Mutating a nanobody against a Micromonospora DUF4326 domain-containing protein

Target, the DUF4326 domain-containing protein: MSGSEPVVGDFAAGEGRRRRVRVQGDLYHPVVPPGAVYVGRQGFGLRRSPWANPFSLRKHDRAEALRLYRQWLVGQPALVDRARRELTGKQLACWCRVEDACHADVLAEIIG

Starting nanobody, numbered sequentially along the chain: DVQLVESGGGLVQPGGSLRLSCAASGRTSSILLMGWFRQAPGKEREFIGAINWRTGKIYYALSEKGRFTISRDNSKNTLYLQMNSLRPEDTAVYYCAALIRYGNDEYDYTFYWGQGTLVTVSS

Predicted starting complex, target first:
Amino acid sequence: MSGSEPVVGDFAAGEGRRRRVRVQGDLYHPVVPPGAVYVGRQGFGLRRSPWANPFSLRKHDRAEALRLYRQWLVGQPALVDRARRELTGKQLACWCRVEDACHADVLAEIIG
Amino acid sequence: DVQLVESGGGLVQPGGSLRLSCAASGRTSSILLMGWFRQAPGKEREFIGAINWRTGKIYYALSEKGRFTISRDNSKNTLYLQMNSLRPEDTAVYYCAALIRYGNDEYDYTFYWGQGTLVTVSS
């Protein structure tokens, strides 16, 4: 009766979460897991991704930031096409905690 | 917000030395990490090294060969890069960068770039 997979209660339930992995290590020594592509913001040791969320959680609550991210991403067909070419079959790495909705979840949903 | 201003770039002969400075102002009490990058002509911006602003622990890129030394003056919120035994391939724009905490989660940061300072190593 206890499910082995999280299902209900997540913001971007299902497919988005399955494709997302957390960057390992810490801010000083980040490690992108094998089979993943980093899709986050600029850091030390991590180059800003073309798919990074430009809408800061410093200025927006999480739901608003993700809504703006979706609008921003879908308004750029060339960037979406590039994501389909480069990210298909890959996990999407970012710093977000597994229980938090993340732009990587939105990205995964859009590119299918 | 934080502003980062680099200085100390210029023309230097091969084998020479140069010390770059990066003065931070604004929300400096929230600095997590400061560091140096460089961008040579036609190349991507390259990480050099960083210092944990709270502990003073220094980290260098794996490619770093030991000719560069990072230090700081915490009382002046200033980061330094001492560059020795300079070579023509060290010619680049050198950028200071900082991570600034804005929340309580350890990954709640904003990344800031400085404007860059040009270093030219040429005879």

All structures and binding outcomes here were computed rather than measured.

1. Following mutation of tyrosine 102 to glutamate, tyrosine 109 to phenylalanine and phenylalanine 111 to leucine in the binder's CDR3, predicted binding was about unchanged. Glu102 traded packing against target Leu57 and Arg58 for a salt bridge to Arg58. Phe109, lacking a hydroxyl, lost the hydrogen bond to the target's Gln42 backbone, while Leu111 still covered target Gln42, Gly43 and Phe44. Gains and losses may have cancelled, and the starting design remained the incumbent.

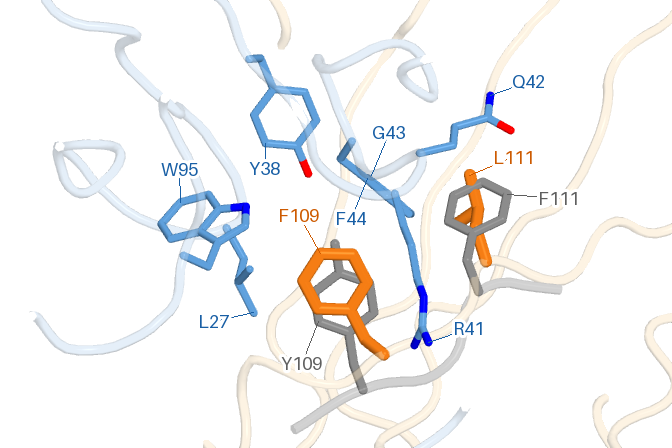
Tyrosine 109 to phenylalanine and phenylalanine 111 to leucine (old side chains gray, new orange) near target Gln42, Phe44 and Trp95 (blue). In every panel, a dashed line is a polar contact in that particular model; the discussion ignores those that don't recur across predictions.

2. The binder carrying serine 29 to aspartate, tyrosine 102 to aspartate and phenylalanine 111 to methionine roughly matched the incumbent in predicted binding and was not kept. Position 29, in CDR1, made no lasting contact in either form. Asp102 replaced aromatic packing with a salt bridge to target Arg41 and a backbone hydrogen bond with Arg58. Flexible Met111 covered the same patch as the phenylalanine.

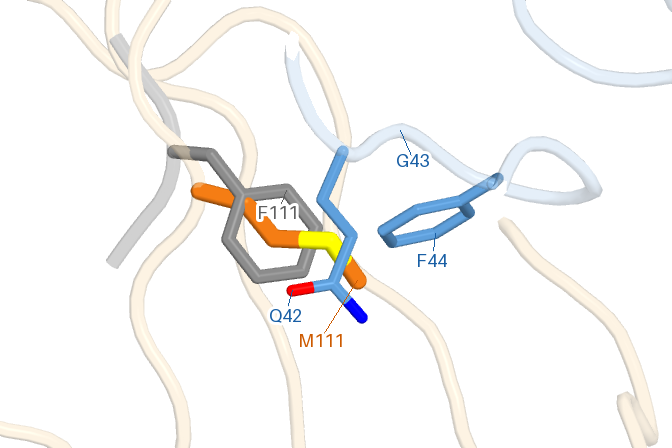
Phenylalanine 111 to methionine beside target Gln42, Gly43 and Phe44.

3. All told, the CDR3 variant with alanine 98 to methionine, threonine 110 to glutamate and phenylalanine 111 to tyrosine was predicted to bind far more weakly. Ala98 had only grazed target Phe44, and Thr110 target Arg58, whereas Phe111 had rested against the Phe44 loop. The variant could not be placed reliably, so its contacts offered no explanation.

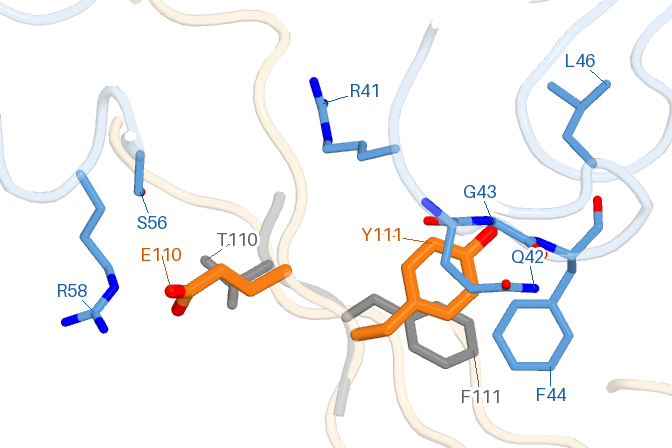
Phenylalanine 111 to tyrosine and threonine 110 to glutamate, overlaid on the earlier pose, near target Phe44 and Arg58.

4. The variant with aspartate 105 to asparagine, tyrosine 109 to phenylalanine and phenylalanine 111 to methionine was built from the incumbent, and was much the weaker binder in prediction. Neutral Asn105 gave up the salt bridge to target Arg97, and Phe109 lost the hydrogen bond to target Gln42. Removing these polar links together may have loosened CDR3.

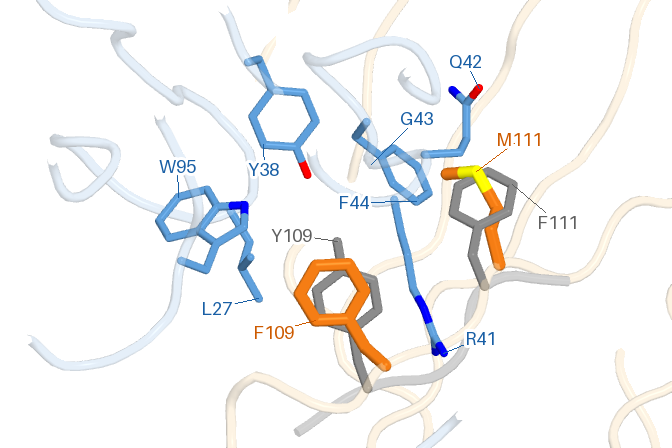
Tyrosine 109 to phenylalanine and phenylalanine 111 to methionine near target Gln42, Phe44 and Trp95.

5. On its own, tyrosine 109 to phenylalanine was predicted to leave the nanobody binding less tightly. The ring lay against target Leu27 and Trp95 but no longer bonded to the Gln42 backbone. Binder Asp105 also lost target Arg97, and binder Tyr107 its backbone hydrogen bond to target Arg41. New contacts from binder Asp108 apparently did not compensate in this background.

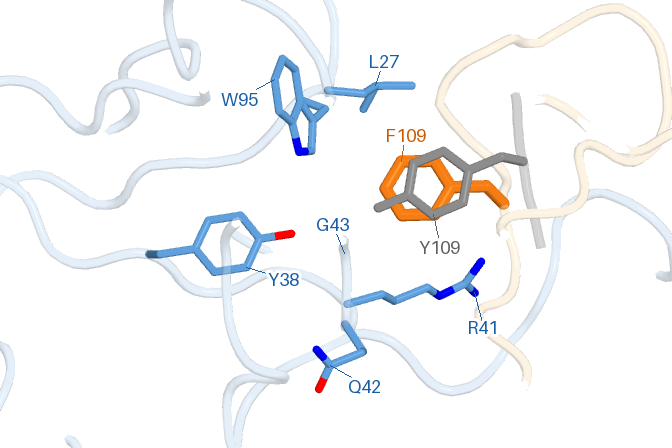
Tyrosine 109 to phenylalanine among target Leu27, Gln42 and Trp95.

6. Following mutation of alanine 50 to isoleucine in CDR2, predicted binding was severely impaired. Ala50 had met target Phe44, as had the binder's framework residues Phe37 and Phe47. No dependable pose emerged, but a bulky, branched side chain plausibly took up room that the target's ring needed.

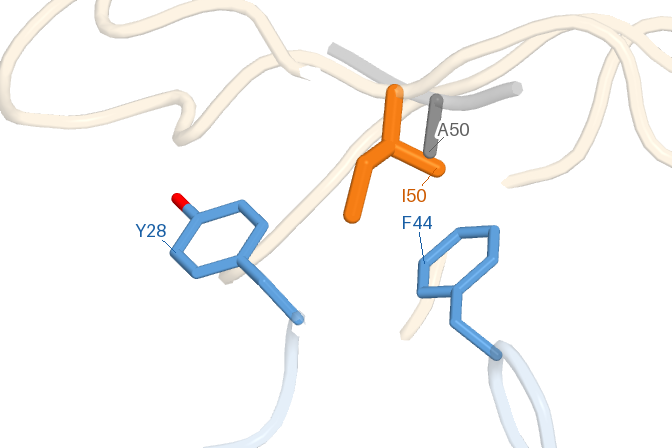
Alanine 50 to isoleucine beside target Tyr28 and Phe44.

7. The binder carrying leucine 33 to phenylalanine, tyrosine 59 to alanine and tyrosine 109 to lysine fell far short of the incumbent in predicted binding. Leu33 in CDR1 had contacted target Tyr28 and Phe44, Tyr59 in CDR2 target Tyr28 and His29, and Tyr109 target Leu27 and Arg41. The new pose was uncertain, so crowding, lost aromatic packing and repulsion between Lys109 and target Arg41 all remained possible causes.

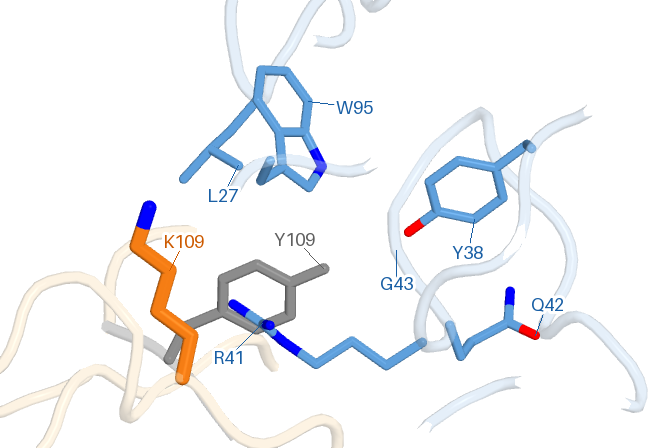
Tyrosine 109 to lysine, overlaid on the earlier pose, near target Leu27, Arg41 and Trp95.

8. All told, the variant with tyrosine 102 to aspartate, threonine 110 to phenylalanine and phenylalanine 111 to methionine was predicted to bind more strongly, and became the incumbent. Asp102 formed a salt bridge with target Arg41 and hydrogen bonds to Ser56 and the backbone of Leu57 and Arg58, a role that suits a short carboxylate. Where threonine had hardly reached the target, Phe110 lay against its Arg41 and Ser56. Met111 preserved the old packing. Trial 2 had included Asp102 and Met111 without a gain, which suggested that Phe110 mattered, although that trial's Asp29 prevented a clean comparison.

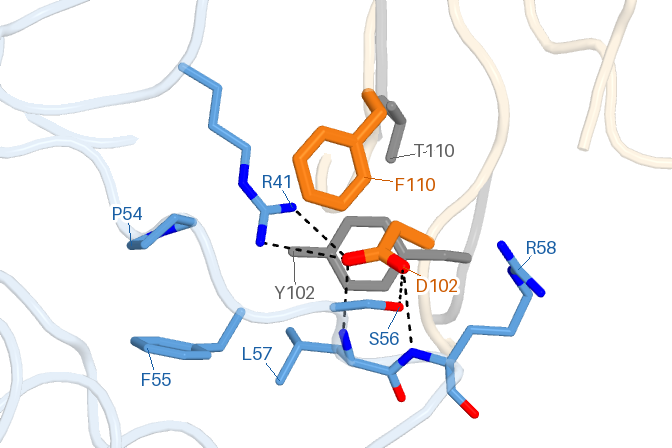
Tyrosine 102 to aspartate and threonine 110 to phenylalanine near target Arg41 and Ser56, with the old binder overlaid on the new pose.

9. The variant with leucine 33 to glutamate, aspartate 102 to proline and tyrosine 107 to tryptophan was built from this new incumbent, and was predicted to be far weaker. It had no trustworthy pose, so the causes could only be inferred. Glu33 put a charge where leucine had met target Leu27, Tyr28 and Phe44. Proline could not reproduce the aspartate's side-chain bonds, and Trp107 may have been too large beside target Leu27 and Trp95.

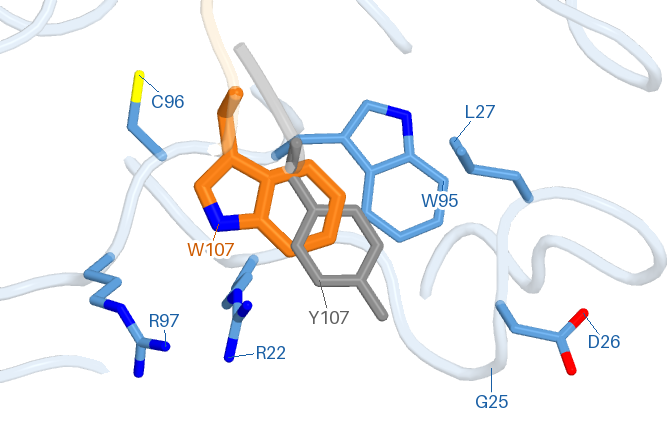
Tyrosine 107 to tryptophan near target Arg22, Leu27 and Trp95.

10. Together, arginine 27 to tyrosine, leucine 99 to methionine and aspartate 102 to isoleucine were expected to leave the nanobody binding far less tightly. In CDR1, Tyr27 lost touch with target Arg58, while Met99 in CDR3 retained target Leu27 and Phe44. Ile102 leaned on target Leu57 and Arg58 but gave up the aspartate's polar network, a likely contributor to the drop.

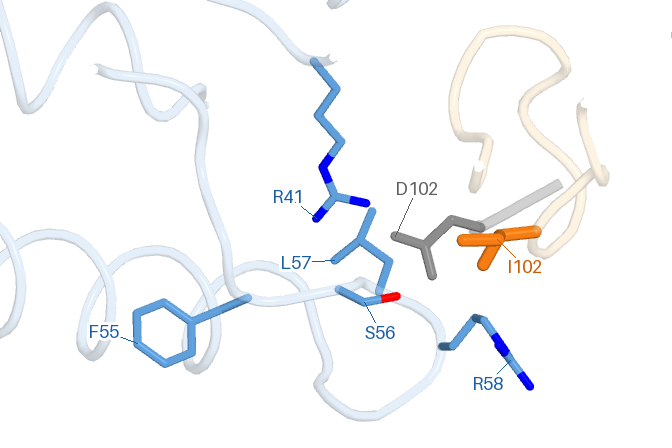
Aspartate 102 to isoleucine near target Arg41, Ser56, Leu57 and Arg58.

11. Following mutation of glycine 103 to threonine, tyrosine 109 to phenylalanine and phenylalanine 110 to arginine, modelled binding was greatly impaired. Thr103 gained packing against target Leu57, but Phe109 lost the hydrogen bond that tyrosine made to target Trp95 in this incumbent. Arg110 replaced aromatic packing with a positive charge beside target Arg41. That repulsion may have unsettled the loop, since binder Asp102 also lost its bonds to the target backbone.

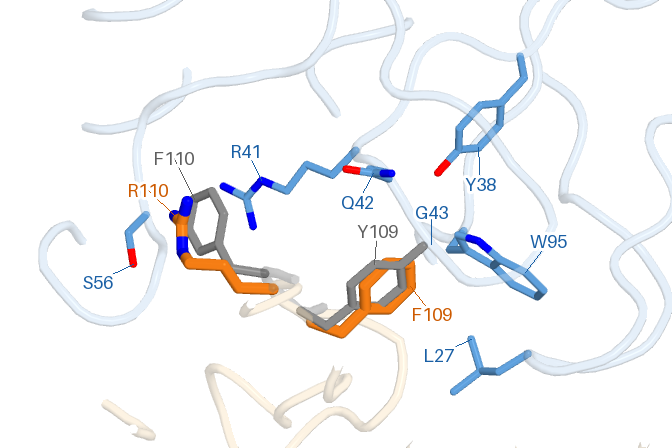
Tyrosine 109 to phenylalanine and phenylalanine 110 to arginine near target Arg41, Ser56 and Trp95.

12. The binder carrying aspartate 105 to glutamate, tyrosine 107 to histidine and methionine 111 to leucine underperformed the incumbent in predicted binding. Glu105 kept the charge yet lost the salt bridge to target Arg97, suggesting that side-chain length mattered. His107 still met target Leu27 and Trp95 with a smaller ring, and Leu111 kept target Gln42 and Phe44 but lost Gly43.

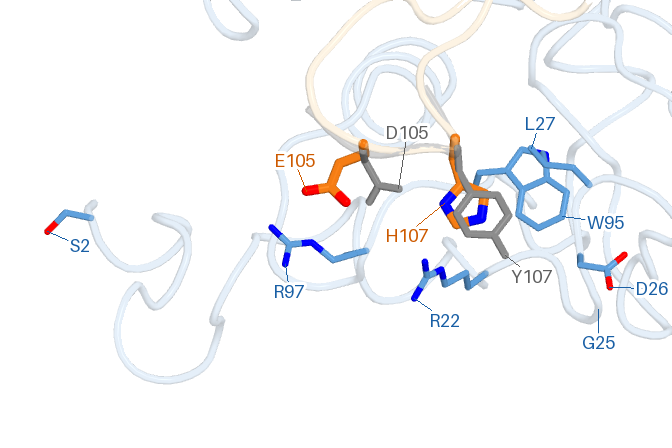
Tyrosine 107 to histidine and aspartate 105 to glutamate near target Leu27, Trp95 and Arg97.

13. All told, the variant with leucine 33 to alanine, glycine 103 to threonine and tyrosine 109 to phenylalanine was predicted to bind more strongly, and took over as incumbent. Ala33 released target Leu27 but retained Tyr28 and Phe44, and the binder's framework residues Tyr60 and Leu62 now reached target His29. Thr103 packed against target Leu57 and Arg58, where glycine had offered little. Phe109 stayed on target Leu27 and Trp95 without the hydroxyl's bond. Trial 11 had shared Thr103 and Phe109, so the different result presumably came from shrinking residue 33, keeping Phe110, or both.

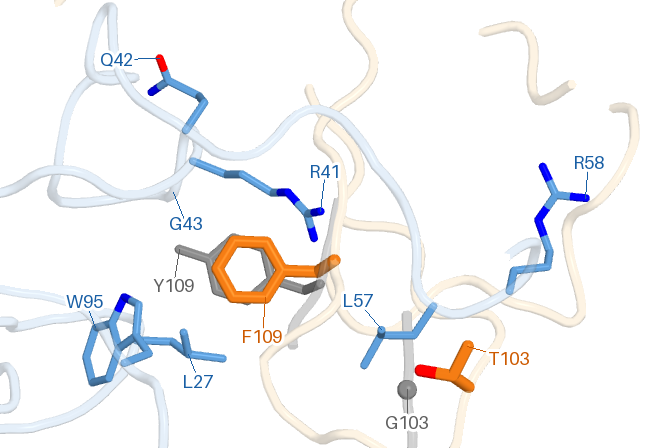
Tyrosine 109 to phenylalanine and glycine 103 to threonine near target Leu27, Leu57, Arg58 and Trp95.

14. The CDR1 variant with leucine 32 to glycine was built from that incumbent, and replaced it as the stronger predicted binder. Leucine had only brushed target Leu27, and glycine made no persistent contact. Elsewhere, binder Asp102 regained its hydrogen bond to target Ser56, and packing against target Arg58 shifted from binder Asp102 and Thr103 to binder Arg27. The benefit was probably indirect, perhaps from giving the loops room to settle.

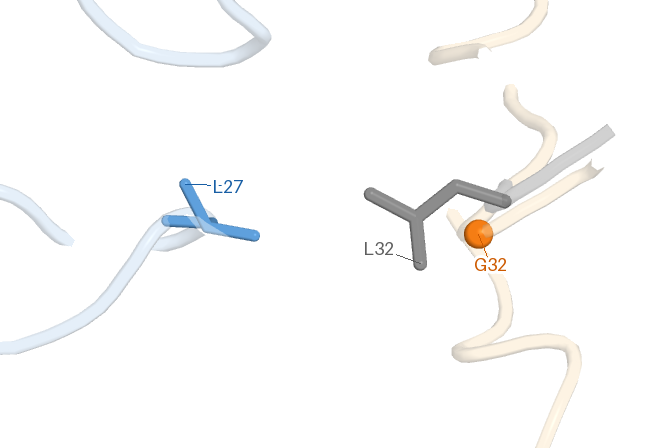
Leucine 32 to glycine beside target Leu27.

15. Together, arginine 27 to aspartate, aspartate 102 to leucine and phenylalanine 110 to aspartate were predicted to leave the nanobody binding far less tightly. Despite their complementary charge, Asp27 scarcely reached target Arg58 and Asp110 only skimmed target Arg41. The phenylalanine's packing against target Arg41, Pro54 and Ser56 was gone, and Leu102 touched target Leu57 and Arg58 without the aspartate's hydrogen bonds. Either loss could have been costly.

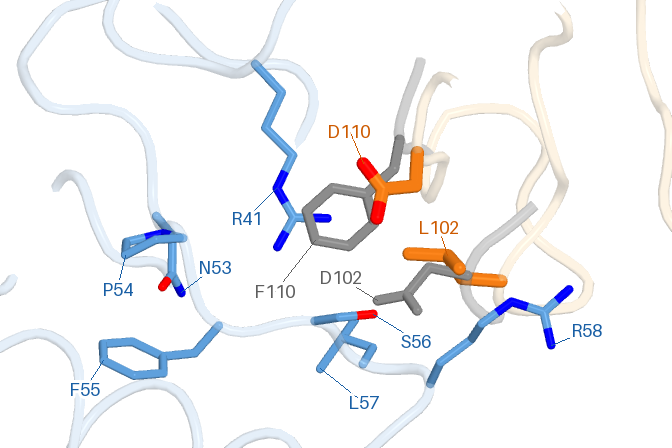
Aspartate 102 to leucine and phenylalanine 110 to aspartate near target Arg41, Pro54, Ser56 and Leu57.

16. Following mutation of phenylalanine 110 to glutamate alone, the complex showed impaired predicted binding. Glu110 did form salt bridges with target Arg41 and Arg48, but the ring's packing disappeared and binder Asp102 lost its hold on target Ser56. Charged groups pay a price for shedding water, which may explain why ion pairs could not replace the aromatic contact.

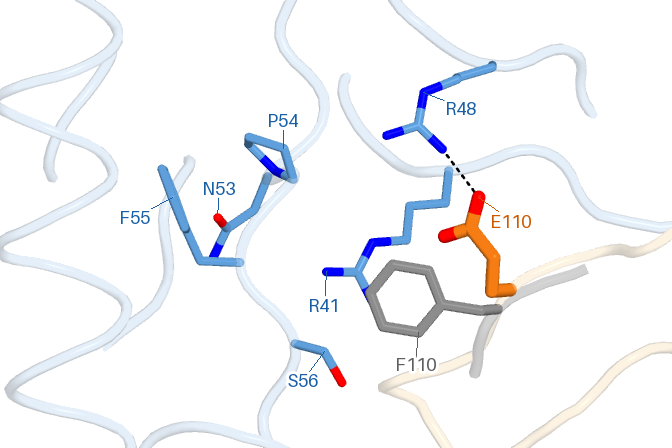
Phenylalanine 110 to glutamate near target Arg41, Arg48, Pro54 and Ser56.

17. The binder carrying aspartate 102 to glutamine, threonine 103 to phenylalanine and methionine 111 to phenylalanine trailed the incumbent badly in predicted binding. Neither Gln102 nor Phe103 held on to the target loop around Leu57. Phe111 met target Gln42, Gly43 and Phe44 as methionine had, so the damage more likely arose at positions 102 and 103.

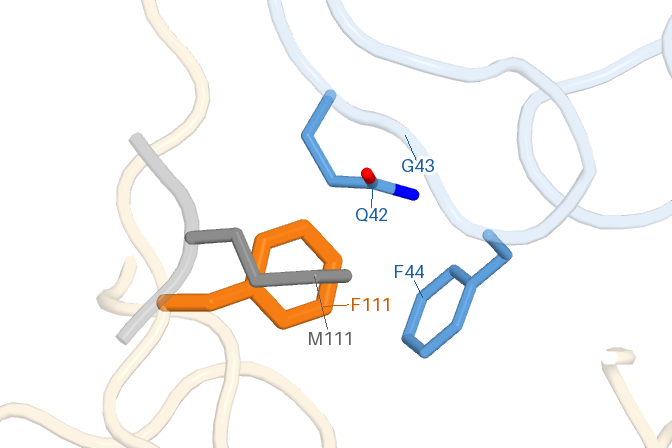
Methionine 111 to phenylalanine beside target Gln42, Gly43 and Phe44.

The best design overall came from trial 14 and was predicted to bind far better than the start, with a confidently modelled interface. It carried Gly32, Ala33, Asp102, Thr103, Phe109, Phe110 and Met111, accumulated in trials 8, 13 and 14.

Final nanobody: DVQLVESGGGLVQPGGSLRLSCAASGRTSSIGAMGWFRQAPGKEREFIGAINWRTGKIYYALSEKGRFTISRDNSKNTLYLQMNSLRPEDTAVYYCAALIRDTNDEYDFFMYWGQGTLVTVSS

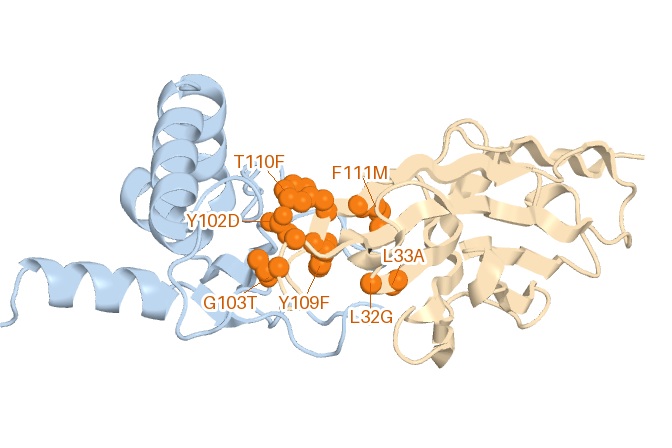
The whole final complex, with the target pale blue, the binder pale orange and side chains that differ from the start as orange spheres.

Against this target, the predictions favor a roomy hydrophobic pocket for its Phe44, lined by binder Ala33, Phe37, Phe47, Ala50, Leu99 and Met111. Small residues suit binder positions 33 and 50, and glycine is preferred to leucine at 32. Alongside the pocket, binder Asn52 and Tyr59 engage target Tyr28, while aromatic rings at binder 107 and 109 cover target Leu27 and Trp95. The choice at 109 depends on context: phenylalanine alone weakened predicted binding in the starting design, yet it is present in the best one.

For target Arg41 and the loop from Pro54 to Arg58, the predictions favor a hydrogen-bonding aspartate at binder 102 paired with phenylalanine at 110, supported by a salt bridge from binder Asp108. They argue against added bulk at 50 and against either charge at 110, even one that forms salt bridges. They also discourage replacing Asp102 once Phe110 is present, although every such replacement came with other mutations.